Mutating a minibinder against bacterial thioredoxin

The binder covers a patch of bacterial thioredoxin formed by several loops and parts of the adjoining helices, where a tryptophan lies among hydrophobic, polar and charged residues. All structures and binding outcomes described here come from computation, not measurement.

Target sequence: MSAFVKHISDADFKDVVINSDKPVLVDFWAEWCGPCRAIAPVLDELAEEMADDIQVVKVNVDDNQAVAGAMRIRSIPTLIVFKNGKAVANHSGAVGMAQLKNFVAQAI

Starting binder, 84 residues: SPKRILRKVLEEQIIAVDIADYLLEKYGSSDEELKEEIIEDFYERMEEELEKFLNEGGSLEEFKDKLLKYVSKVPKEIKEKYFN

Co-folded model of the target and the binder:
């Protein structure tokens, strides 16, 4: 588990994501999701590389259905960038490092 | 038909295969016949949930917004049926 990636819950979402003073990349995932597990190392690497620029968090949709429902998450993995408390970009499906860096760079 | 659309959505996301592979890896074996049985059981459970939702006056689009909520129940139910 990366020291740069936070696993958060329904209770933490407002303070960690909405009220953050820097952009937050949120990964909606589940244990049974193969592609979700495949992108985890990519997210860990990005989180460490860009630790000064963005906070990476993970929300397990099996354990945190309130946030997933409120965000109307229909598929996983889903990546959403929050900036100043608002969702400013989203991506559905697996990503590689180059695609992830581009997605994040365009959103922040 | 709503059931056919739901099955296509689930197939495009490879959810049934992912769940079957996950459960077999965690609790079971490399039994391909069991894998196929789990996949069909997953679809049947999801179709039953959709049918209940529609009968109560819901719509397919509303069900799709809650898709992952319904999916989240299934690994435990299948684990209990096939793996104790």
């Amino acid at each position: 588990m990366s020291a740069f990636v936070k696993h958060i819950s329904d209770a933490d979402f407002k303070d960690v994501v909405i009220n953050s003073d820097k952009p937050v990349l949120v990964d909606f995932w589940a244990e049974w999701c193969g592609p979700c597990r495949a992108i985890a190392p990519v997210l860990d690497e990005l989180a460490e590389e860009m630790a000064d620029d963005i906070q990476v968090v993970k929300v397990n949709v099996d354990d945190n259905q309130a946030v997933a429902g409120a965000m109307r998450i229909r598929s996983i993995p889903t990546l959403i960038v929050f900036k100043n408390g608002k969702a400013v970009a989203n991506h559905s499906g697996a990503v590689g490092m180059a695609q992830l860096k581009n997605f994040v760079a365009q959103a922040i | 038909s709503p059931k056919r659309i739901l099955r296509k959505v689930l197939e495009e996301q490879i959810i049934a295969v992912d769940i079957a592979d996950y459960l077999l890896e965690k609790y079971g074996s490399s039994d391909e016949e069991l894998k196929e049985e789990i996949i069909e059981d997953f679809y049947e459970r999801m179709e039953e949930e959709l049918e209940k939702f529609l009968n109560e006056g819901g719509s397919l689009e509303e069900f799709k917004d809650k898709l992952l909520k319904y999916v989240s129940k299934v690994p435990k139910e299948i684990k209990e049926k096939y793996f104790n």

Initially, Ile15, Asp18, Ile19 and Tyr22 of binder helix 2 lie against target Trp32. Helix 4 also touches Trp32, along with target Asp62, Gln65 and the loop from Arg72 to Ser75. Each mutant is made from, and compared with, the parent sequence, meaning the best design so far.

What happens with threonine in place of Asp18 in helix 2 and arginine in place of Leu67 in helix 4?

Prediction: Predicted binding is much weaker. In the parent sequence, Asp18 rests on target Trp32 and Leu67 grazes target Arg74. The mutant cannot be placed reliably on the target, and neither mutation can be singled out.

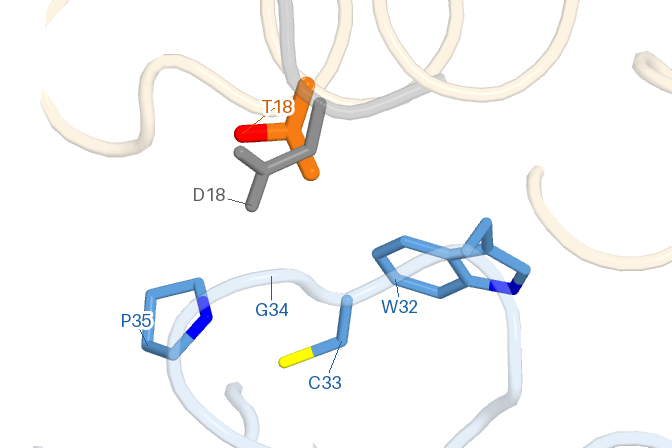
Threonine (orange) in place of Asp18 (gray), with target Trp32, Cys33, Gly34 and Pro35 (blue). Each close-up shows one of several predicted models, with close polar atoms joined by dashes; a bond that most other predictions lack is treated as absent in the text.

How does the binder fare with glycine in place of loop residue Ile14 and phenylalanine in place of Leu68 in helix 4?

Prediction: This mutant is expected to bind far more weakly. Ile14 has no lasting target contact, whereas Leu68 nestles among target Trp32, Ile73, Arg74 and Ser75. Without a dependable model of the new complex, the cause remains open.

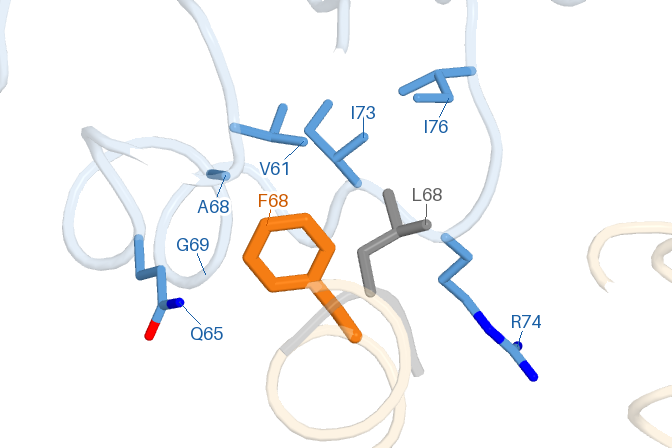
Phenylalanine in place of Leu68, with target residues including Val61, Ile73, Arg74 and Ile76.

What does leucine in place of Ser72 do in helix 4?

Prediction: It greatly weakens predicted binding. Serine touches target Asp62 and hydrogen-bonds to target Gln65. The mutant's placement is uncertain, but a bulkier side chain that cannot hydrogen-bond probably suits this polar spot poorly.

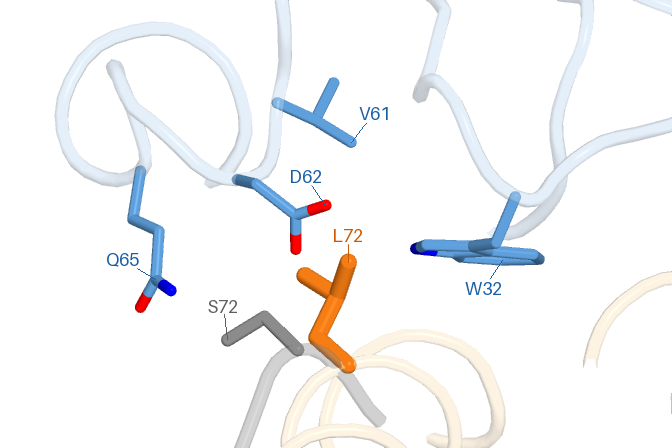
Leucine in place of Ser72, with target Trp32, Val61, Asp62 and Gln65.

What about aspartate in place of Leu68?

Prediction: Computed binding is much weaker, and no convincing bound arrangement emerges. Leucine offers a nonpolar surface to target Trp32 and Ile73, and burying a charged carboxylate there is likely to be costly.

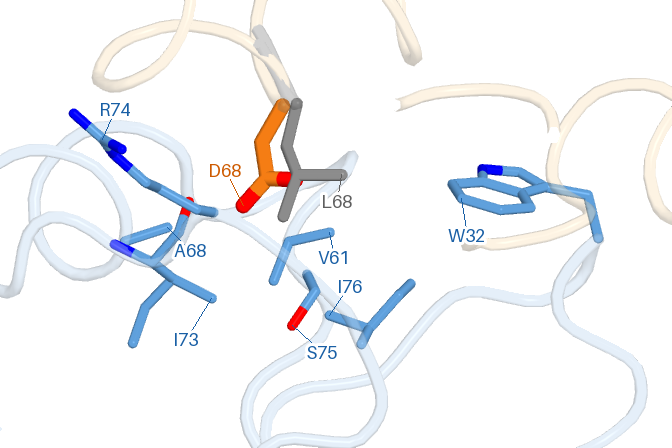
Aspartate in place of Leu68, overlaid on the parent sequence's pose, with target residues including Trp32, Val61 and Ile73.

What follows from lysine in place of Glu37 and aspartate in place of Asn55, both in helix 3?

Prediction: Predicted binding is about the same, and the starting design remains the parent sequence. Neither position steadily contacts the target before or after, which may be why the altered charges matter little.

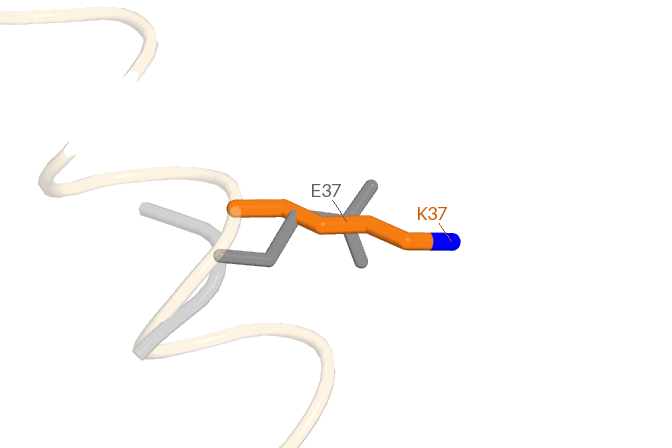
Lysine in place of Glu37, with no target residue near enough to draw.

What is the effect of leucine in place of Glu61 in helix 4?

Prediction: Modelled binding hardly changes, and the mutation is not kept. Glutamate forms a salt bridge and a backbone hydrogen bond with target Arg74, which leucine only brushes. Those bonds seem dispensable here, perhaps because binder Asp65 also pairs with that arginine.

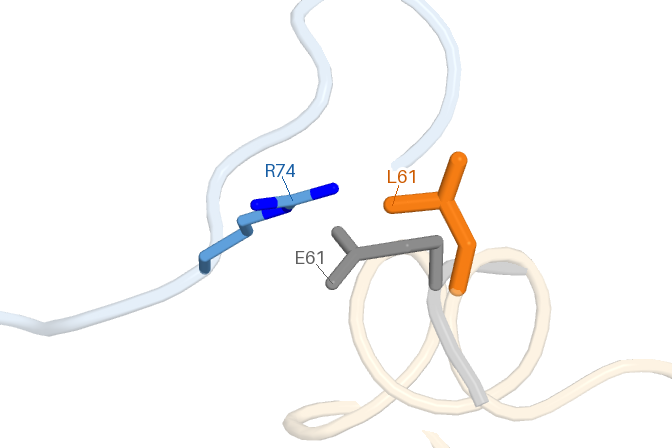
Leucine in place of Glu61, with target Arg74.

What happens with glutamine in place of Lys64 and phenylalanine in place of Leu68, both in helix 4?

Prediction: Predicted binding is stronger, and this mutant becomes the parent sequence. Lys64 holds a positive charge near positive target Arg74, whereas neutral glutamine lies against it. Phenylalanine keeps leucine's partners and adds target Val61 and Ile76, while binder Leu67 settles onto Arg74. Reduced repulsion and fuller hydrophobic packing may both help, but their shares cannot be separated.

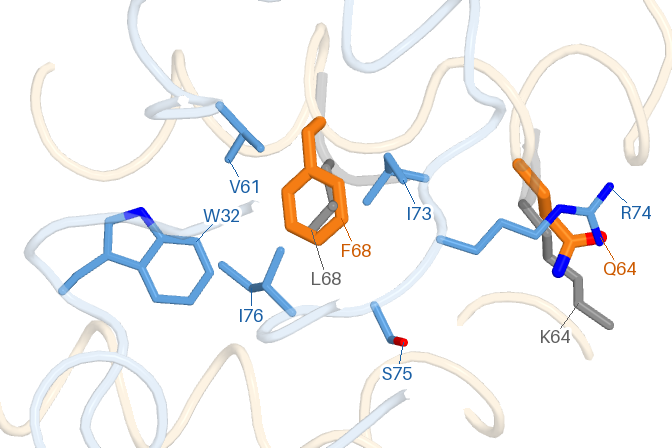
Phenylalanine in place of Leu68 and glutamine in place of Lys64, with target Trp32, Val61 and Ile73 through Ile76.

How does methionine in place of Pro75 fare in helix 4?

Prediction: It strengthens predicted binding and is carried forward. Proline scarcely reaches target Trp32, but methionine packs against it, plausibly thanks to its longer, flexible chain. Binder Lys69 now meets target Gln65, binder Ser72 switches its hydrogen bond from Gln65 to target Asp62, and binder Leu67 loses its packing with target Arg74.

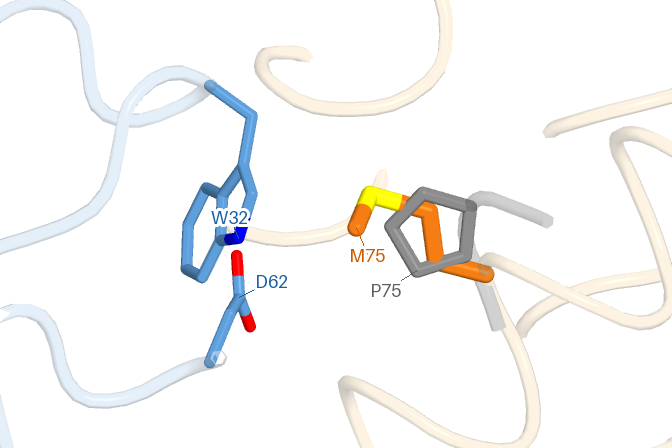
Methionine in place of Pro75, with target Trp32 and Asp62.

What comes of threonine in place of Asp18 together with tyrosine in place of Asp65 in helix 4?

Prediction: Binding is predicted to be much weaker, so both are dropped. Threonine still touches target Trp32 but lacks aspartate's hydrogen bond to the backbone of target Gly34. Tyrosine lies against target Arg72 and Arg74 without the salt bridge to the latter, and binder Gln13, Glu61 and Gln64 also lose interactions with Arg74. Either set of losses could be responsible.

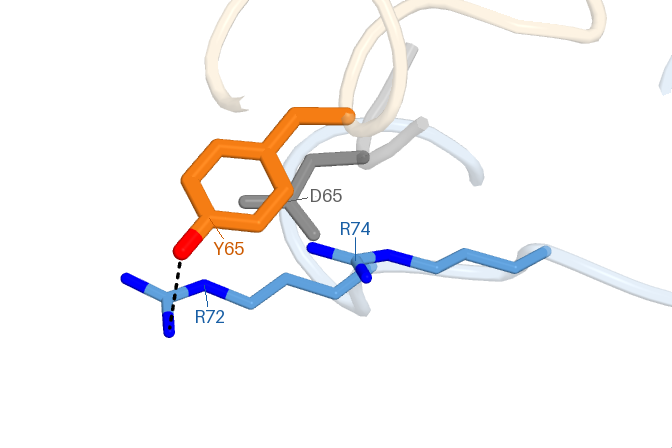
Tyrosine in place of Asp65, with target Arg72 and Arg74.

What about glycine in place of Ile14 with asparagine in place of Lys66 in helix 4?

Prediction: Computed binding is stronger, and both enter the parent sequence. Position 14 still has no steady target contact, and position 66 goes from none to grazing target Gly69, so the contacts do not explain the gain. Gly14 and Phe68, which together fare badly in the starting design, now coexist, suggesting that their effects depend on the surrounding sequence.

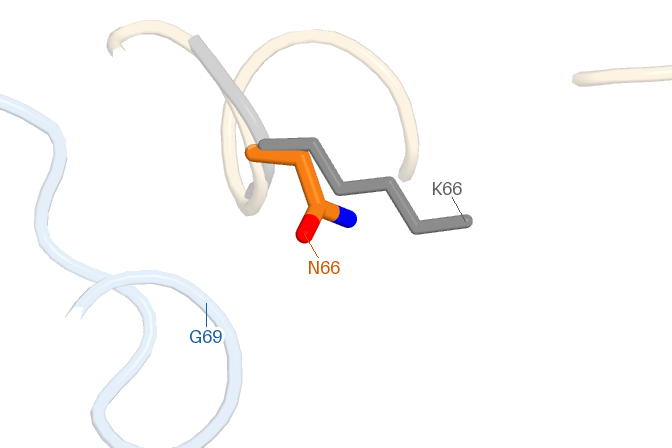
Asparagine in place of Lys66, with target Gly69.

What does aspartate in place of Glu61 do?

Prediction: It leaves predicted binding essentially unchanged, and Glu61 stays. The shorter acid preserves both the salt bridge and the backbone hydrogen bond with target Arg74.

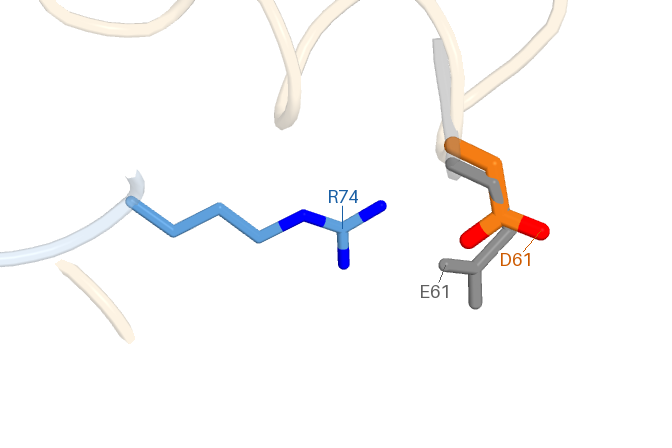
Aspartate in place of Glu61, with target Arg74.

What follows from tryptophan in place of Tyr22 in helix 2 and leucine in place of Val71 in helix 4?

Prediction: Weaker binding is predicted, and neither is kept. Position 22 still touches target Glu31 and Trp32, and position 71 still touches Trp32. However, the hydrogen bonds from binder Asp18 to target Gly34 and from binder Ser72 to target Asp62 disappear. The extra bulk may nudge these partners apart.

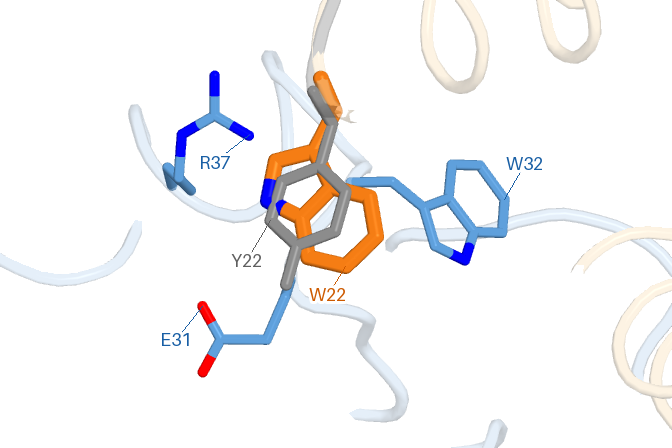
Tryptophan in place of Tyr22, with target Glu31, Trp32 and Arg37.

How does isoleucine in place of Asn66 fare?

Prediction: Modelled binding holds level, so Asn66 remains. Both side chains only skim target Gly69, suggesting that polarity matters little here.

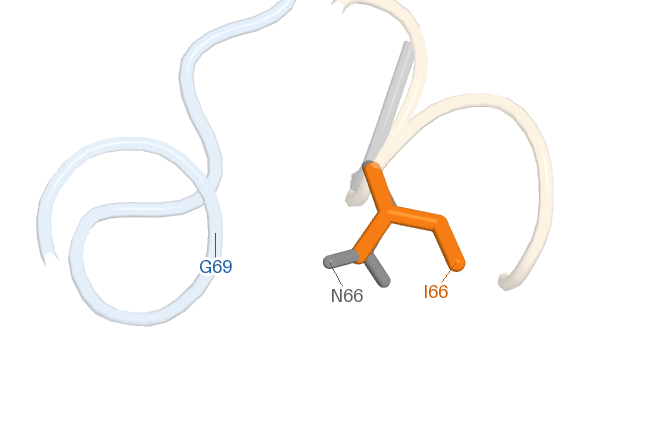
Isoleucine in place of Asn66, with target Gly69.

What happens with valine in place of Ile15 in helix 2 and glutamine in place of Ser72?

Prediction: Predicted binding is weaker, and the parent sequence stands. Valine, like isoleucine, rests on target Trp32. Glutamine, like serine, touches target Asp62, and it hydrogen-bonds to that residue's backbone and to target Gln65. Binder Asp65 also gains a salt bridge with target Arg72. These contacts do not account for the decline, a reminder that added bonds need not improve a design.

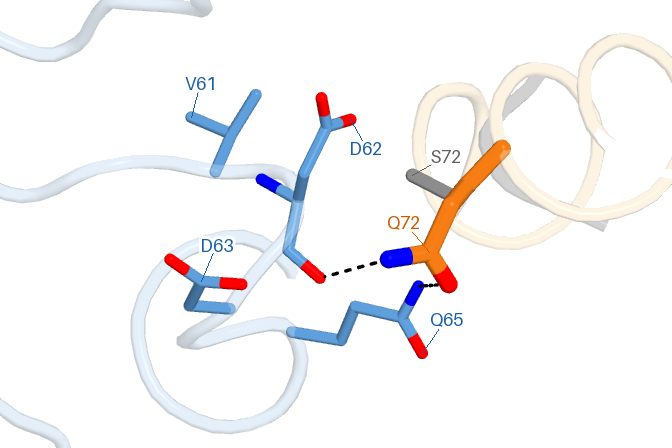
Glutamine in place of Ser72, with target Val61, Asp62, Asp63 and Gln65.

What is the effect of lysine in place of Met75?

Prediction: Expected binding is similar, and Met75 is retained. Lysine keeps the packing against target Trp32, presumably through its long hydrocarbon stem. Its new salt bridge with target Asp62 brings no evident net benefit.

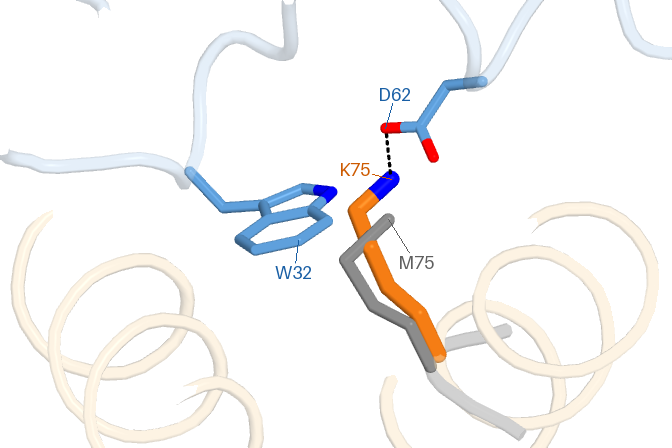
Lysine in place of Met75, with target Trp32 and Asp62.

What comes of phenylalanine in place of Glu61 and histidine in place of Asp65?

Prediction: The pair weakens computed binding and is not adopted. Phenylalanine hardly reaches target Arg74, and histidine keeps only the contact with target Arg72. Both salt bridges to Arg74 vanish. Since leucine is tolerated at position 61 in the starting design, losing Asp65, or both acids together, is a plausible cause.

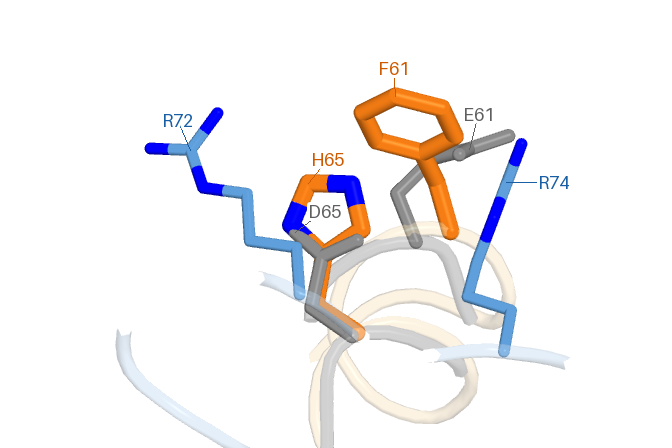
Histidine in place of Asp65 and phenylalanine in place of Glu61, with target Arg72 and Arg74.

The best design carries Gly14, Gln64, Asn66, Phe68 and Met75, and its predicted binding is much stronger than that of the starting design.

Final sequence: SPKRILRKVLEEQGIAVDIADYLLEKYGSSDEELKEEIIEDFYERMEEELEKFLNEGGSLEEFQDNLFKYVSKVMKEIKEKYFN

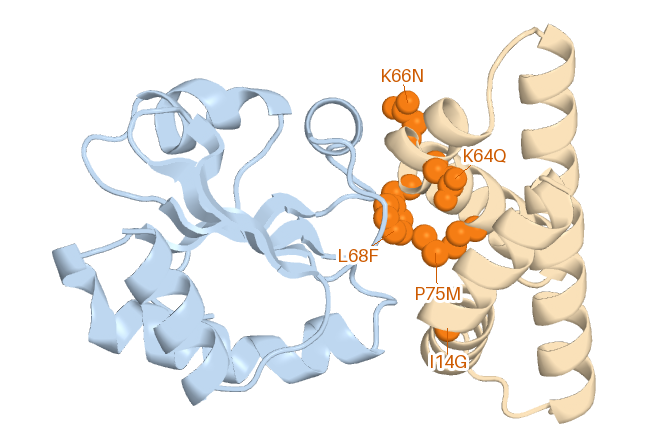
The final complex, with the target pale blue, the binder pale orange and side chains that differ from the start as orange spheres.

The predictions favor a binder that surrounds target Trp32 with largely nonpolar side chains: Ile15, Ile19, Tyr22, Val71 and a long residue, methionine or lysine, at position 75. At position 68 they favor a large hydrophobic group, with phenylalanine also reaching target Val61 and Ile76, although its gain appears only alongside neutral Gln64. Near target Arg74 they favor keeping binder Asp65, while position 61 is more forgiving. Small polar residues, binder Asp18 and Ser72, supply hydrogen bonds to target Gly34 and Asp62.

The predictions disfavor aspartate at binder position 68 and leucine at 72. Less directly, the paired mutations argue against replacing Asp18, enlarging positions 22 and 71 together, leaving a positive charge at 64, or removing both acids that face target Arg74.